User: The target is a bacterial DNA-binding helix-turn-helix protein. Where does my antibody Fv sit on it?

Target: MSNNEYLDFDDYFNDETKVSKEDKAIIELETLLIGKMIEIREKKGLTQRELAELTGMKQPAIARLEKLQTIPHLTTLIKFLTPLGYKLSIVPIEN

Starting Fv: VH: QITLKESGPTLVKPTQTLTLTCTFSGFSLSKYGVFISWIRQPPGKALEWLALINSSGTKINNPSLKSRLTVTKDTSKNQVVLTMTNMDPVDTATYYCARIVPRFGYAYWGQGTLVTVSS VL: DIQMTQSPSSLSTSVGDRVTITCRASQGIERLLAWYQQKPGKAPKLLIYEASKLLSGVASRFSGSGSGTDFTFTISSLQPEDVATYFCQQGWSDPETFGQGTKLEIK

Predicted complex (target, then binder):
Amino acid sequence: MSNNEYLDFDDYFNDETKVSKEDKAIIELETLLIGKMIEIREKKGLTQRELAELTGMKQPAIARLEKLQTIPHLTTLIKFLTPLGYKLSIVPIEN
Amino acid sequence: QITLKESGPTLVKPTQTLTLTCTFSGFSLSKYGVFISWIRQPPGKALEWLALINSSGTKINNPSLKSRLTVTKDTSKNQVVLTMTNMDPVDTATYYCARIVPRFGYAYWGQGTLVTVSS
Amino acid sequence: DIQMTQSPSSLSTSVGDRVTITCRASQGIERLLAWYQQKPGKAPKLLIYEASKLLSGVASRFSGSGSGTDFTFTISSLQPEDVATYFCQQGWSDPETFGQGTKLEIK
Repeated sequence: MSNNEYLDFDDYFNDETKVSKEDKAIIELETLLIGKMIEIREKKGLTQRELAELTGMKQPAIARLEKLQTIPHLTTLIKFLTPLGYKLSIVPIEN
Repeated sequence: QITLKESGPTLVKPTQTLTLTCTFSGFSLSKYGVFISWIRQPPGKALEWLALINSSGTKINNPSLKSRLTVTKDTSKNQVVLTMTNMDPVDTATYYCARIVPRFGYAYWGQGTLVTVSS
Repeated sequence: DIQMTQSPSSLSTSVGDRVTITCRASQGIERLLAWYQQKPGKAPKLLIYEASKLLSGVASRFSGSGSGTDFTFTISSLQPEDVATYFCQQGWSDPETFGQGTKLEIK
């Protein structure tokens, strides 16, 4: 096999034989959700360390979460969002 | 096709400021989940992570070099810029930009640019 | 900072041999460890993520294991194209840190 085969990670990510349909859906949801959470923190002018102080989370845990390196538990999401004035909810798939 | 390429001077005098640009294509800094790091490697030595910037503007510098490093982005140009002050011969290294892919780590690297700091 | 200590620093062995490289973290990193291959003059190439997960397109003779602080990278049967420097990287805590590398050569 050529060393160049994994330089095409977008092809890899979209290939269901390599990344399951369920795993892809989970990663896409995490990317959107965590991206929004980072935007909220940044718009409020908070550093990761300042957010750690507000939430009681460890700053390294916030850093890992924001880099999409681990799948967050629901408790982690709630700890992050609640001091920022946000909650999680379920909305219907509609226009 | 995702690509990254480092550009900037290859020779810098001691005490000068180094400015390197990472130009990329095939993705945009406006998208969530885009993280670009600068990583250097002195000849024959270990890689050293320098700094990270993401699509939302979060910046993290290696604490050992924090006062010397500035990382910025220009989303419209698909560029990330590293500035490193007070260069010294020990800073001679190949400098890479690299992109983290969620769950997978640094899957995309530029070819690297060797920066020599002459005494 | 989390220090990553690799062993051995260099290794010379024969085609077909089993190669084992270890990486130890100075504190627990769970499974957030990656392995890279780097050939001279080239950028690093990601082989293994999450300690043991092999990227698609990477030969099955490569494998990784471990959790916490102790991690192992194995080439089950060394091939000539595997001559390179191999190193681990932790993504658990900033600054992300790399092992010093293991230079692998064929006798």

Reply: On a largely helical site that includes target Phe9 and Tyr12, the stretch from Ile26 to Glu42, and Arg64 to Ile71. Numbering is sequential along each chain, with no antibody scheme. All structures and binding effects here are computed, not measured.

User: Weaker or stronger: the binder with heavy lysine 31 to arginine?

Reply: Much weaker, by prediction. Heavy Lys31 has no steady target contact, and the mutant cannot be placed reliably, so contacts do not explain the loss.

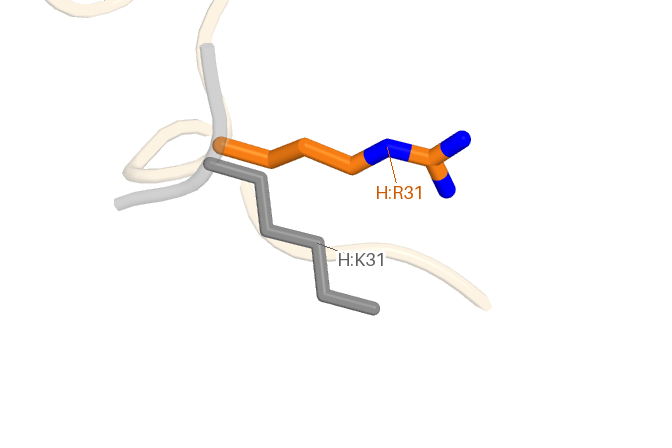
Heavy lysine 31 to arginine, old side chain gray and new orange, with no target residue (blue in other close-ups) near enough to draw. These views use one predicted model apiece and draw its polar contacts as dashes; a bond that most other predictions lack is treated as absent in the text.

User: Which better describes the mutant with heavy tyrosine 32 to tryptophan and heavy phenylalanine 35 to threonine: stronger than the baseline, or weaker?

Reply: A far weaker predicted binder. Heavy Tyr32 lies along the target helix and hydrogen-bonds to its Glu39, while heavy Phe35 rests against target Glu66 and Lys67. The mutant has no dependable pose, and either edit could be responsible.

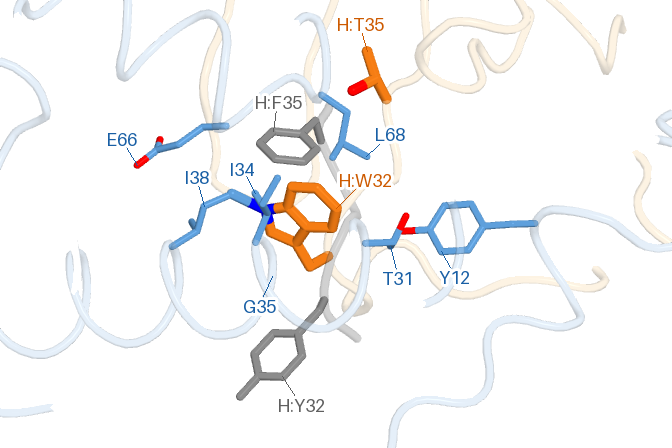
Heavy tyrosine 32 to tryptophan and phenylalanine 35 to threonine, with target Thr31, Gly35 and Glu66.

User: Consider heavy tyrosine 32 to tryptophan with heavy glycine 33 to aspartate. Does that raise, lower or preserve binding?

Reply: Lowers it, in the model. Heavy Trp32 meets target Ile34, Ile38 and Leu68 but lacks the Glu39 bond, and heavy Asp33 presses on target Thr31, which glycine only grazed. The pose shifts, costing heavy Thr58 its bond to target Arg41. Both tryptophan mutants suggest tyrosine suits this helix, though neither isolates that edit.

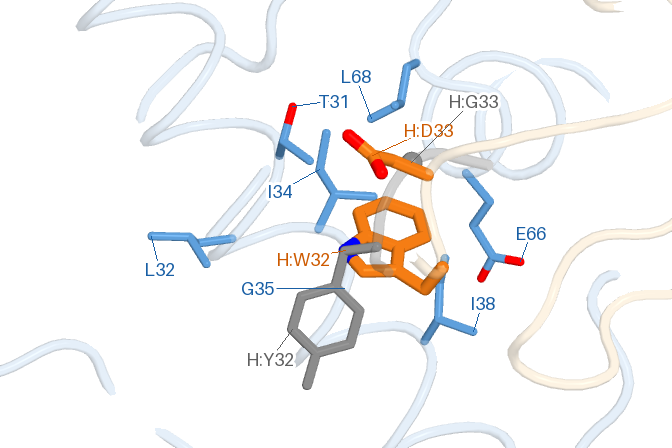
Heavy tyrosine 32 to tryptophan and glycine 33 to aspartate, with target Thr31, Ile34, Ile38 and Leu68.

User: Weaker or stronger: light leucine 55 to tyrosine?

Reply: Weaker, as predicted by the model. The leucine has no steady contact and the tyrosine only brushes target Tyr12, so the cause is unclear.

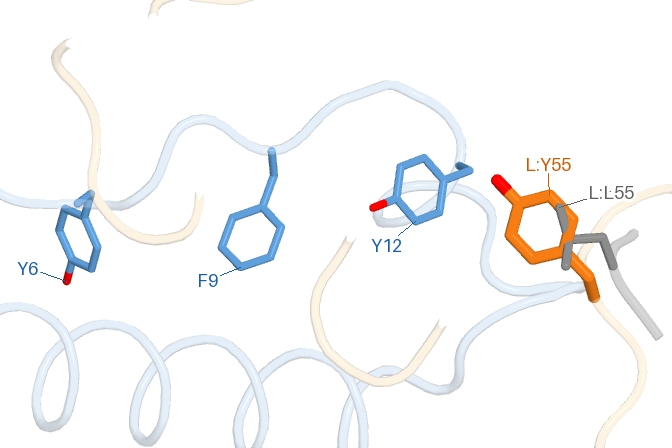
Light leucine 55 to tyrosine, with target Tyr6, Phe9 and Tyr12.

User: Does heavy glycine 105 to serine make a stronger binder than the baseline, or a weaker one?

Reply: A stronger one in the prediction, and it becomes the baseline. The glycine had no lasting contact, whereas the backbones of heavy Ser105 and Val101 now hydrogen-bond to target Gln69. Serine is less flexible than glycine and may steady the loop.

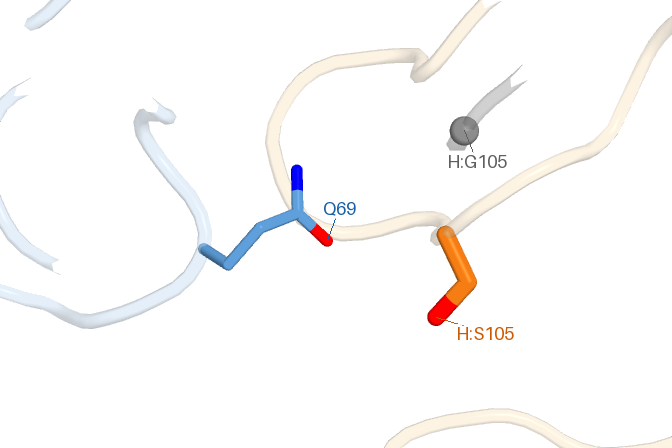
Heavy glycine 105 to serine, with target Gln69.

User: Consider heavy glycine 26 to lysine with heavy tyrosine 108 to leucine. Is binding raised, lowered or preserved?

Reply: Predicted binding is raised, and both edits join the baseline. Heavy Tyr108 was only skimming target Tyr12, while the leucine settles against target Leu7 and Phe9, and heavy Val101 also reaches Phe9. Heavy Lys26 grazes target Asp10, where glycine had no steady contact. Hydrophobic packing is a plausible cause, but the edits cannot be separated.

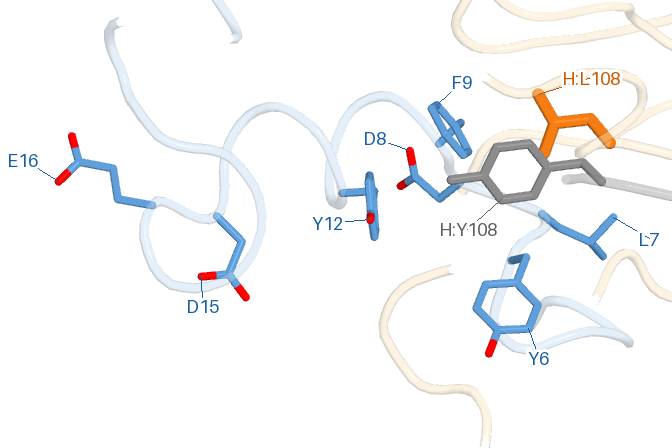
Heavy tyrosine 108 to leucine, with target Leu7, Phe9 and Tyr12.

User: Weaker or stronger: heavy phenylalanine 104 to threonine?

Reply: Far weaker in the model. The phenylalanine nestles among target Phe9, Tyr12 and Phe13, while threonine scarcely reaches target Gln69. The pose moves, and heavy Ile100 and Val101 lose their hold on Gln69. This aromatic cluster probably needs a large nonpolar partner.

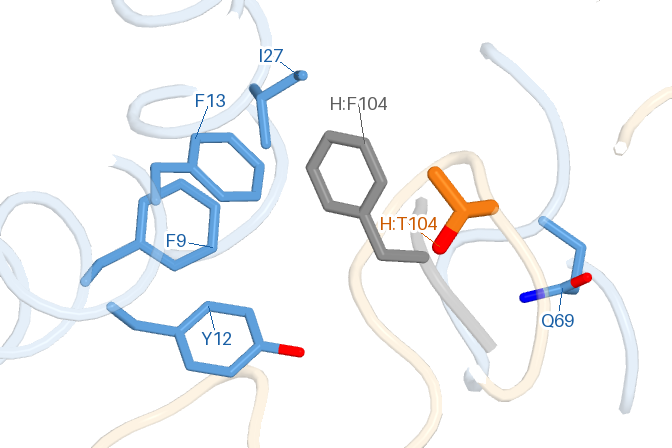
Heavy phenylalanine 104 to threonine, with target Phe9, Tyr12, Phe13 and Gln69.

User: Which describes the heavy arginine 103 to leucine mutant: a stronger binder or a weaker one?

Reply: A weaker one, by prediction. Leucine keeps the packing on target Ile27 and Ile71 and the backbone bond to target Leu68. It cannot form arginine's salt bridge with target Glu30, and added packing on target Gln69 and Thr70 apparently does not compensate.

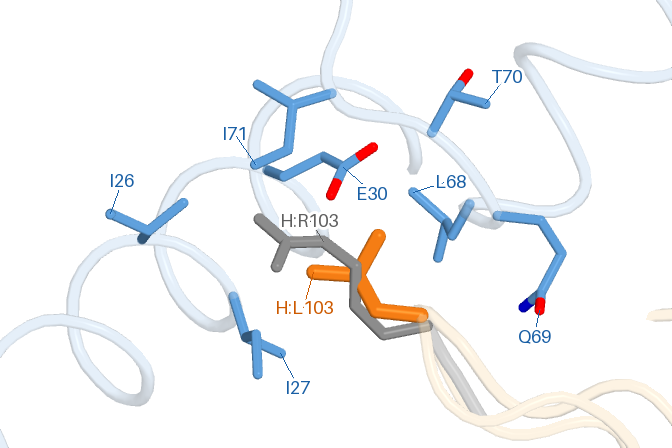
Heavy arginine 103 to leucine, with target Ile27, Glu30, Leu68 and Ile71.

User: Consider heavy threonine 58 to arginine with heavy alanine 107 to valine. Does that raise, lower or preserve binding?

Reply: It sharply lowers predicted binding. Heavy Thr58 hydrogen-bonds to target Arg41 and Glu42. Arginine pairs with that glutamate but puts a positive charge beside Arg41. Heavy position 107 trades target Phe9 for Tyr12, the pose shifts, and heavy Val101 loses its bond to target Gln69. Repulsion, added bulk or both may be responsible.

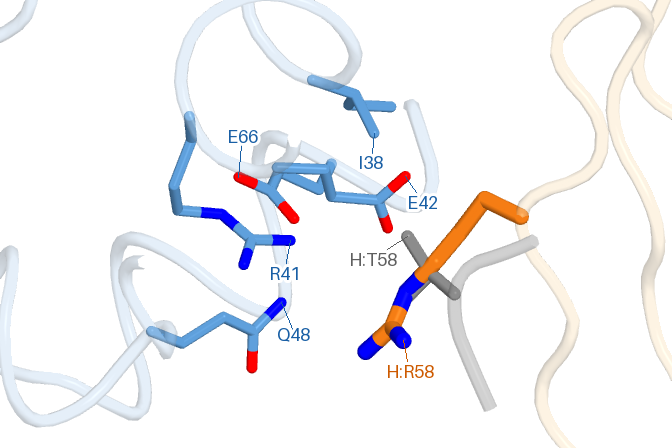
Heavy threonine 58 to arginine, with target Ile38, Arg41 and Glu42.

User: Weaker or stronger: heavy threonine 58 to alanine with heavy leucine 108 to tyrosine?

Reply: Much weaker, as modelled. Alanine touches target Ile38 but has no hydroxyl for target Arg41 and Glu42. The restored tyrosine bonds to the backbone of target Asp10 instead of covering Leu7 and Phe9. In the shifted pose, heavy Tyr32 also loses packing along the helix. Both edits may contribute.

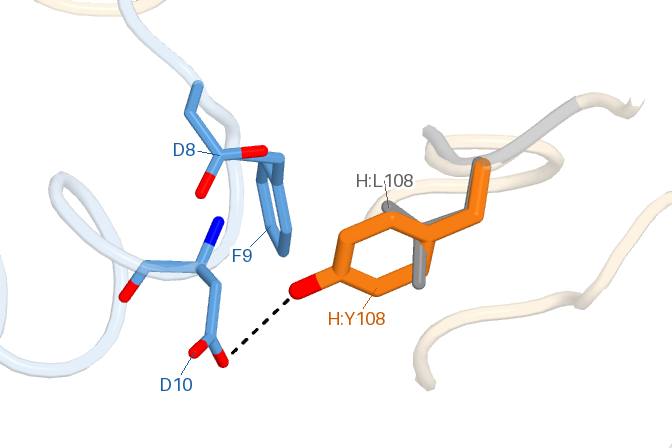
Heavy leucine 108 to tyrosine, with the old binder laid onto the new pose beside target Asp8, Phe9 and Asp10.

User: Is the light glycine 91 to alanine mutant stronger than the baseline, or weaker?

Reply: Neither; it is expected to bind about equally. Both residues merely graze target Arg64, and the baseline keeps glycine.

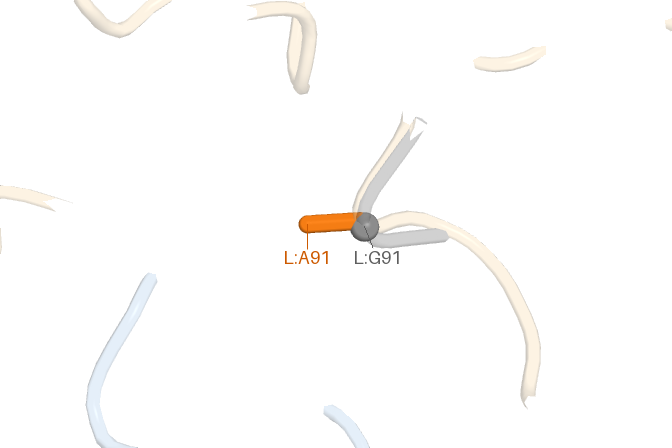
Light glycine 91 to alanine, with no target residue near enough to draw.

User: Consider heavy isoleucine 100 to leucine. Does it raise, lower or preserve binding?

Reply: Raises it, in the prediction, so the baseline takes this edit. Leucine keeps the contact with target Gln69 and adds target Lys67, perhaps because branching farther from the backbone fits better. Elsewhere, heavy Thr3 engages target Leu7 and heavy Lys31 forms a salt bridge with target Asp10, though heavy Tyr32 leaves target Thr31.

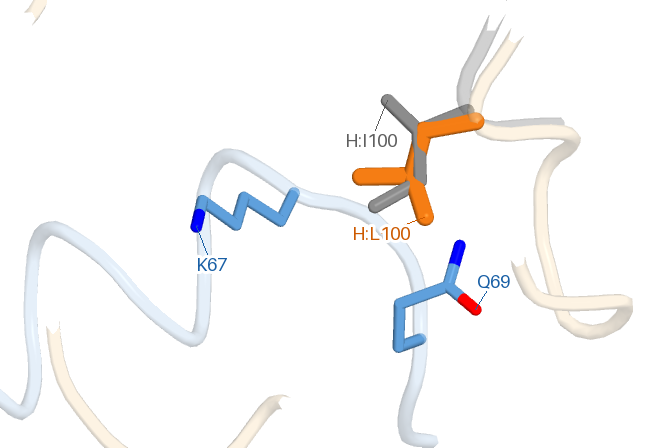
Heavy isoleucine 100 to leucine, with target Lys67 and Gln69.

User: Weaker or stronger: heavy threonine 58 to asparagine with light serine 56 to phenylalanine?

Reply: Far weaker, by computation. Asparagine loses the hydrogen bonds to target Arg41 and Glu42, and the new contacts of heavy Thr3 and Lys31 disappear. Light Phe56 keeps serine's contacts with target Tyr12 and Lys18, which points toward the heavy edit without proving it.

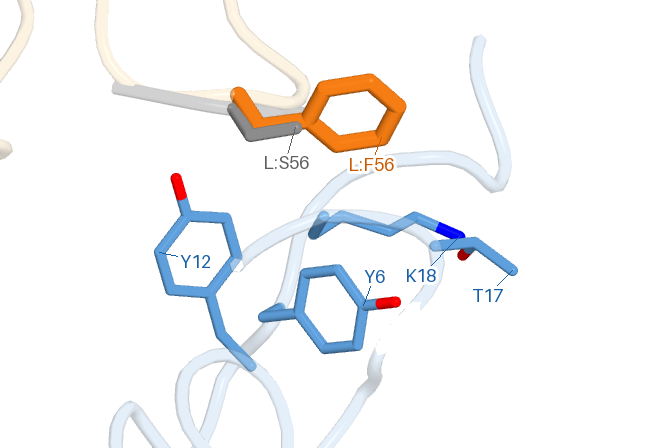
Light serine 56 to phenylalanine, with target Tyr12 and Lys18.

User: Does heavy threonine 58 to histidine with light serine 56 to glutamine give a stronger binder or a weaker one?

Reply: A weaker one, in the model. Histidine bonds to target Gln48 in place of Arg41 and Glu42, seemingly a poor trade. Light Gln56 retains serine's contacts, though its own effect is not isolated.

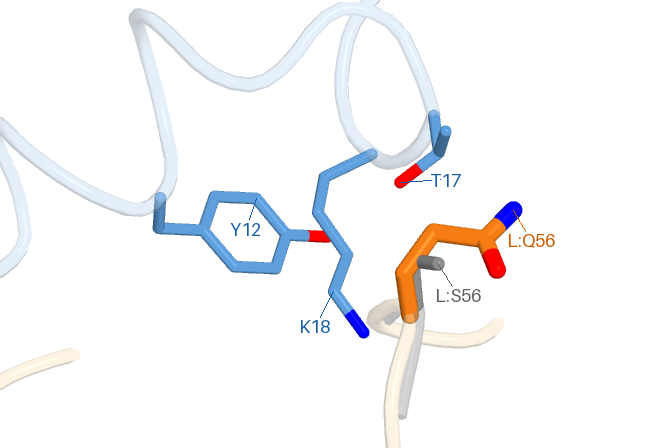
Light serine 56 to glutamine, with target Tyr12, Thr17 and Lys18.

User: Consider heavy threonine 58 to histidine with heavy isoleucine 60 to tyrosine. Is binding raised, lowered or preserved?

Reply: Predicted binding is lowered. Heavy Tyr60 bonds to target Gln48, which isoleucine hardly reached, and leans on target Lys67. However, histidine only brushes target Arg41 and Glu42, heavy Thr3 releases target Leu7, and heavy Leu108 leaves target Phe9. Other gains, including a salt bridge from heavy Arg99 to target Asp10, appear insufficient.

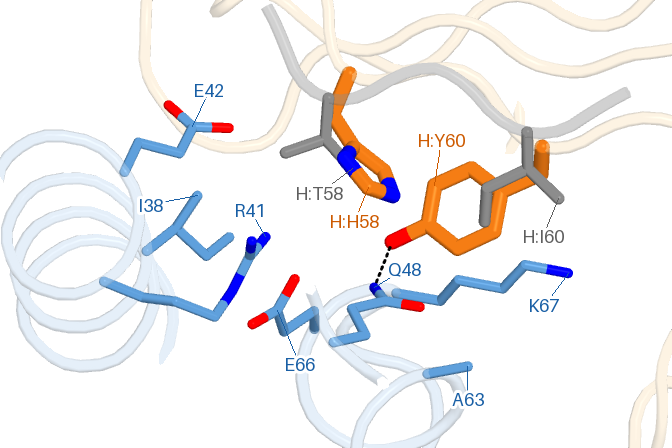
Heavy threonine 58 to histidine and isoleucine 60 to tyrosine, with target Arg41, Glu42, Gln48 and Lys67.

User: Which design is best overall?

Reply: The one carrying four heavy edits: glycine 26 to lysine, isoleucine 100 to leucine, glycine 105 to serine and tyrosine 108 to leucine. It is predicted to bind far better than the start, with a confidently modelled interface.

Final Fv: VH: QITLKESGPTLVKPTQTLTLTCTFSKFSLSKYGVFISWIRQPPGKALEWLALINSSGTKINNPSLKSRLTVTKDTSKNQVVLTMTNMDPVDTATYYCARLVPRFSYALWGQGTLVTVSS VL: DIQMTQSPSSLSTSVGDRVTITCRASQGIERLLAWYQQKPGKAPKLLIYEASKLLSGVASRFSGSGSGTDFTFTISSLQPEDVATYFCQQGWSDPETFGQGTKLEIK

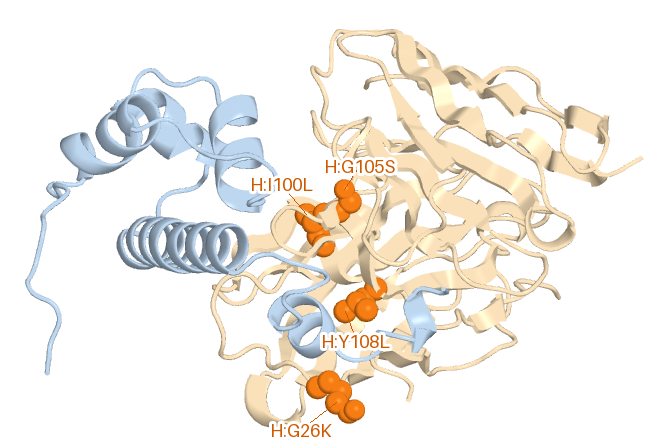
The whole final complex, target pale blue and binder pale orange, with side chains that differ from the start as orange spheres.

User: What does this target want from a binder?

Reply: The predictions favor a closely fitted heavy CDR3: leucine at 100 against target Lys67 and Gln69, arginine at 103 for target Glu30, an aromatic ring at 104 near target Phe9, and serine at 105 with its backbone bonded to target Gln69. Single edits support each choice.

Paired edits suggest, less firmly, heavy Leu108 on target Phe9, heavy Tyr32 bonded to target Glu39, heavy Phe35 against target Glu66 and Lys67, and the small hydroxyl side chain of heavy Thr58 at target Arg41 and Glu42. Light Trp92 on target Arg64, and light Asp94 and Glu96 paired with target Lys67, appear in both the starting and final interfaces but are untested.

The predictions argue against putting a small polar residue at heavy 104, removing the charge at heavy 103, or replacing heavy Thr58, since every mutant lacking it fares worse. They also disfavor arginine at heavy 31 and tyrosine at light 55, so a position without a steady contact is not necessarily free to change.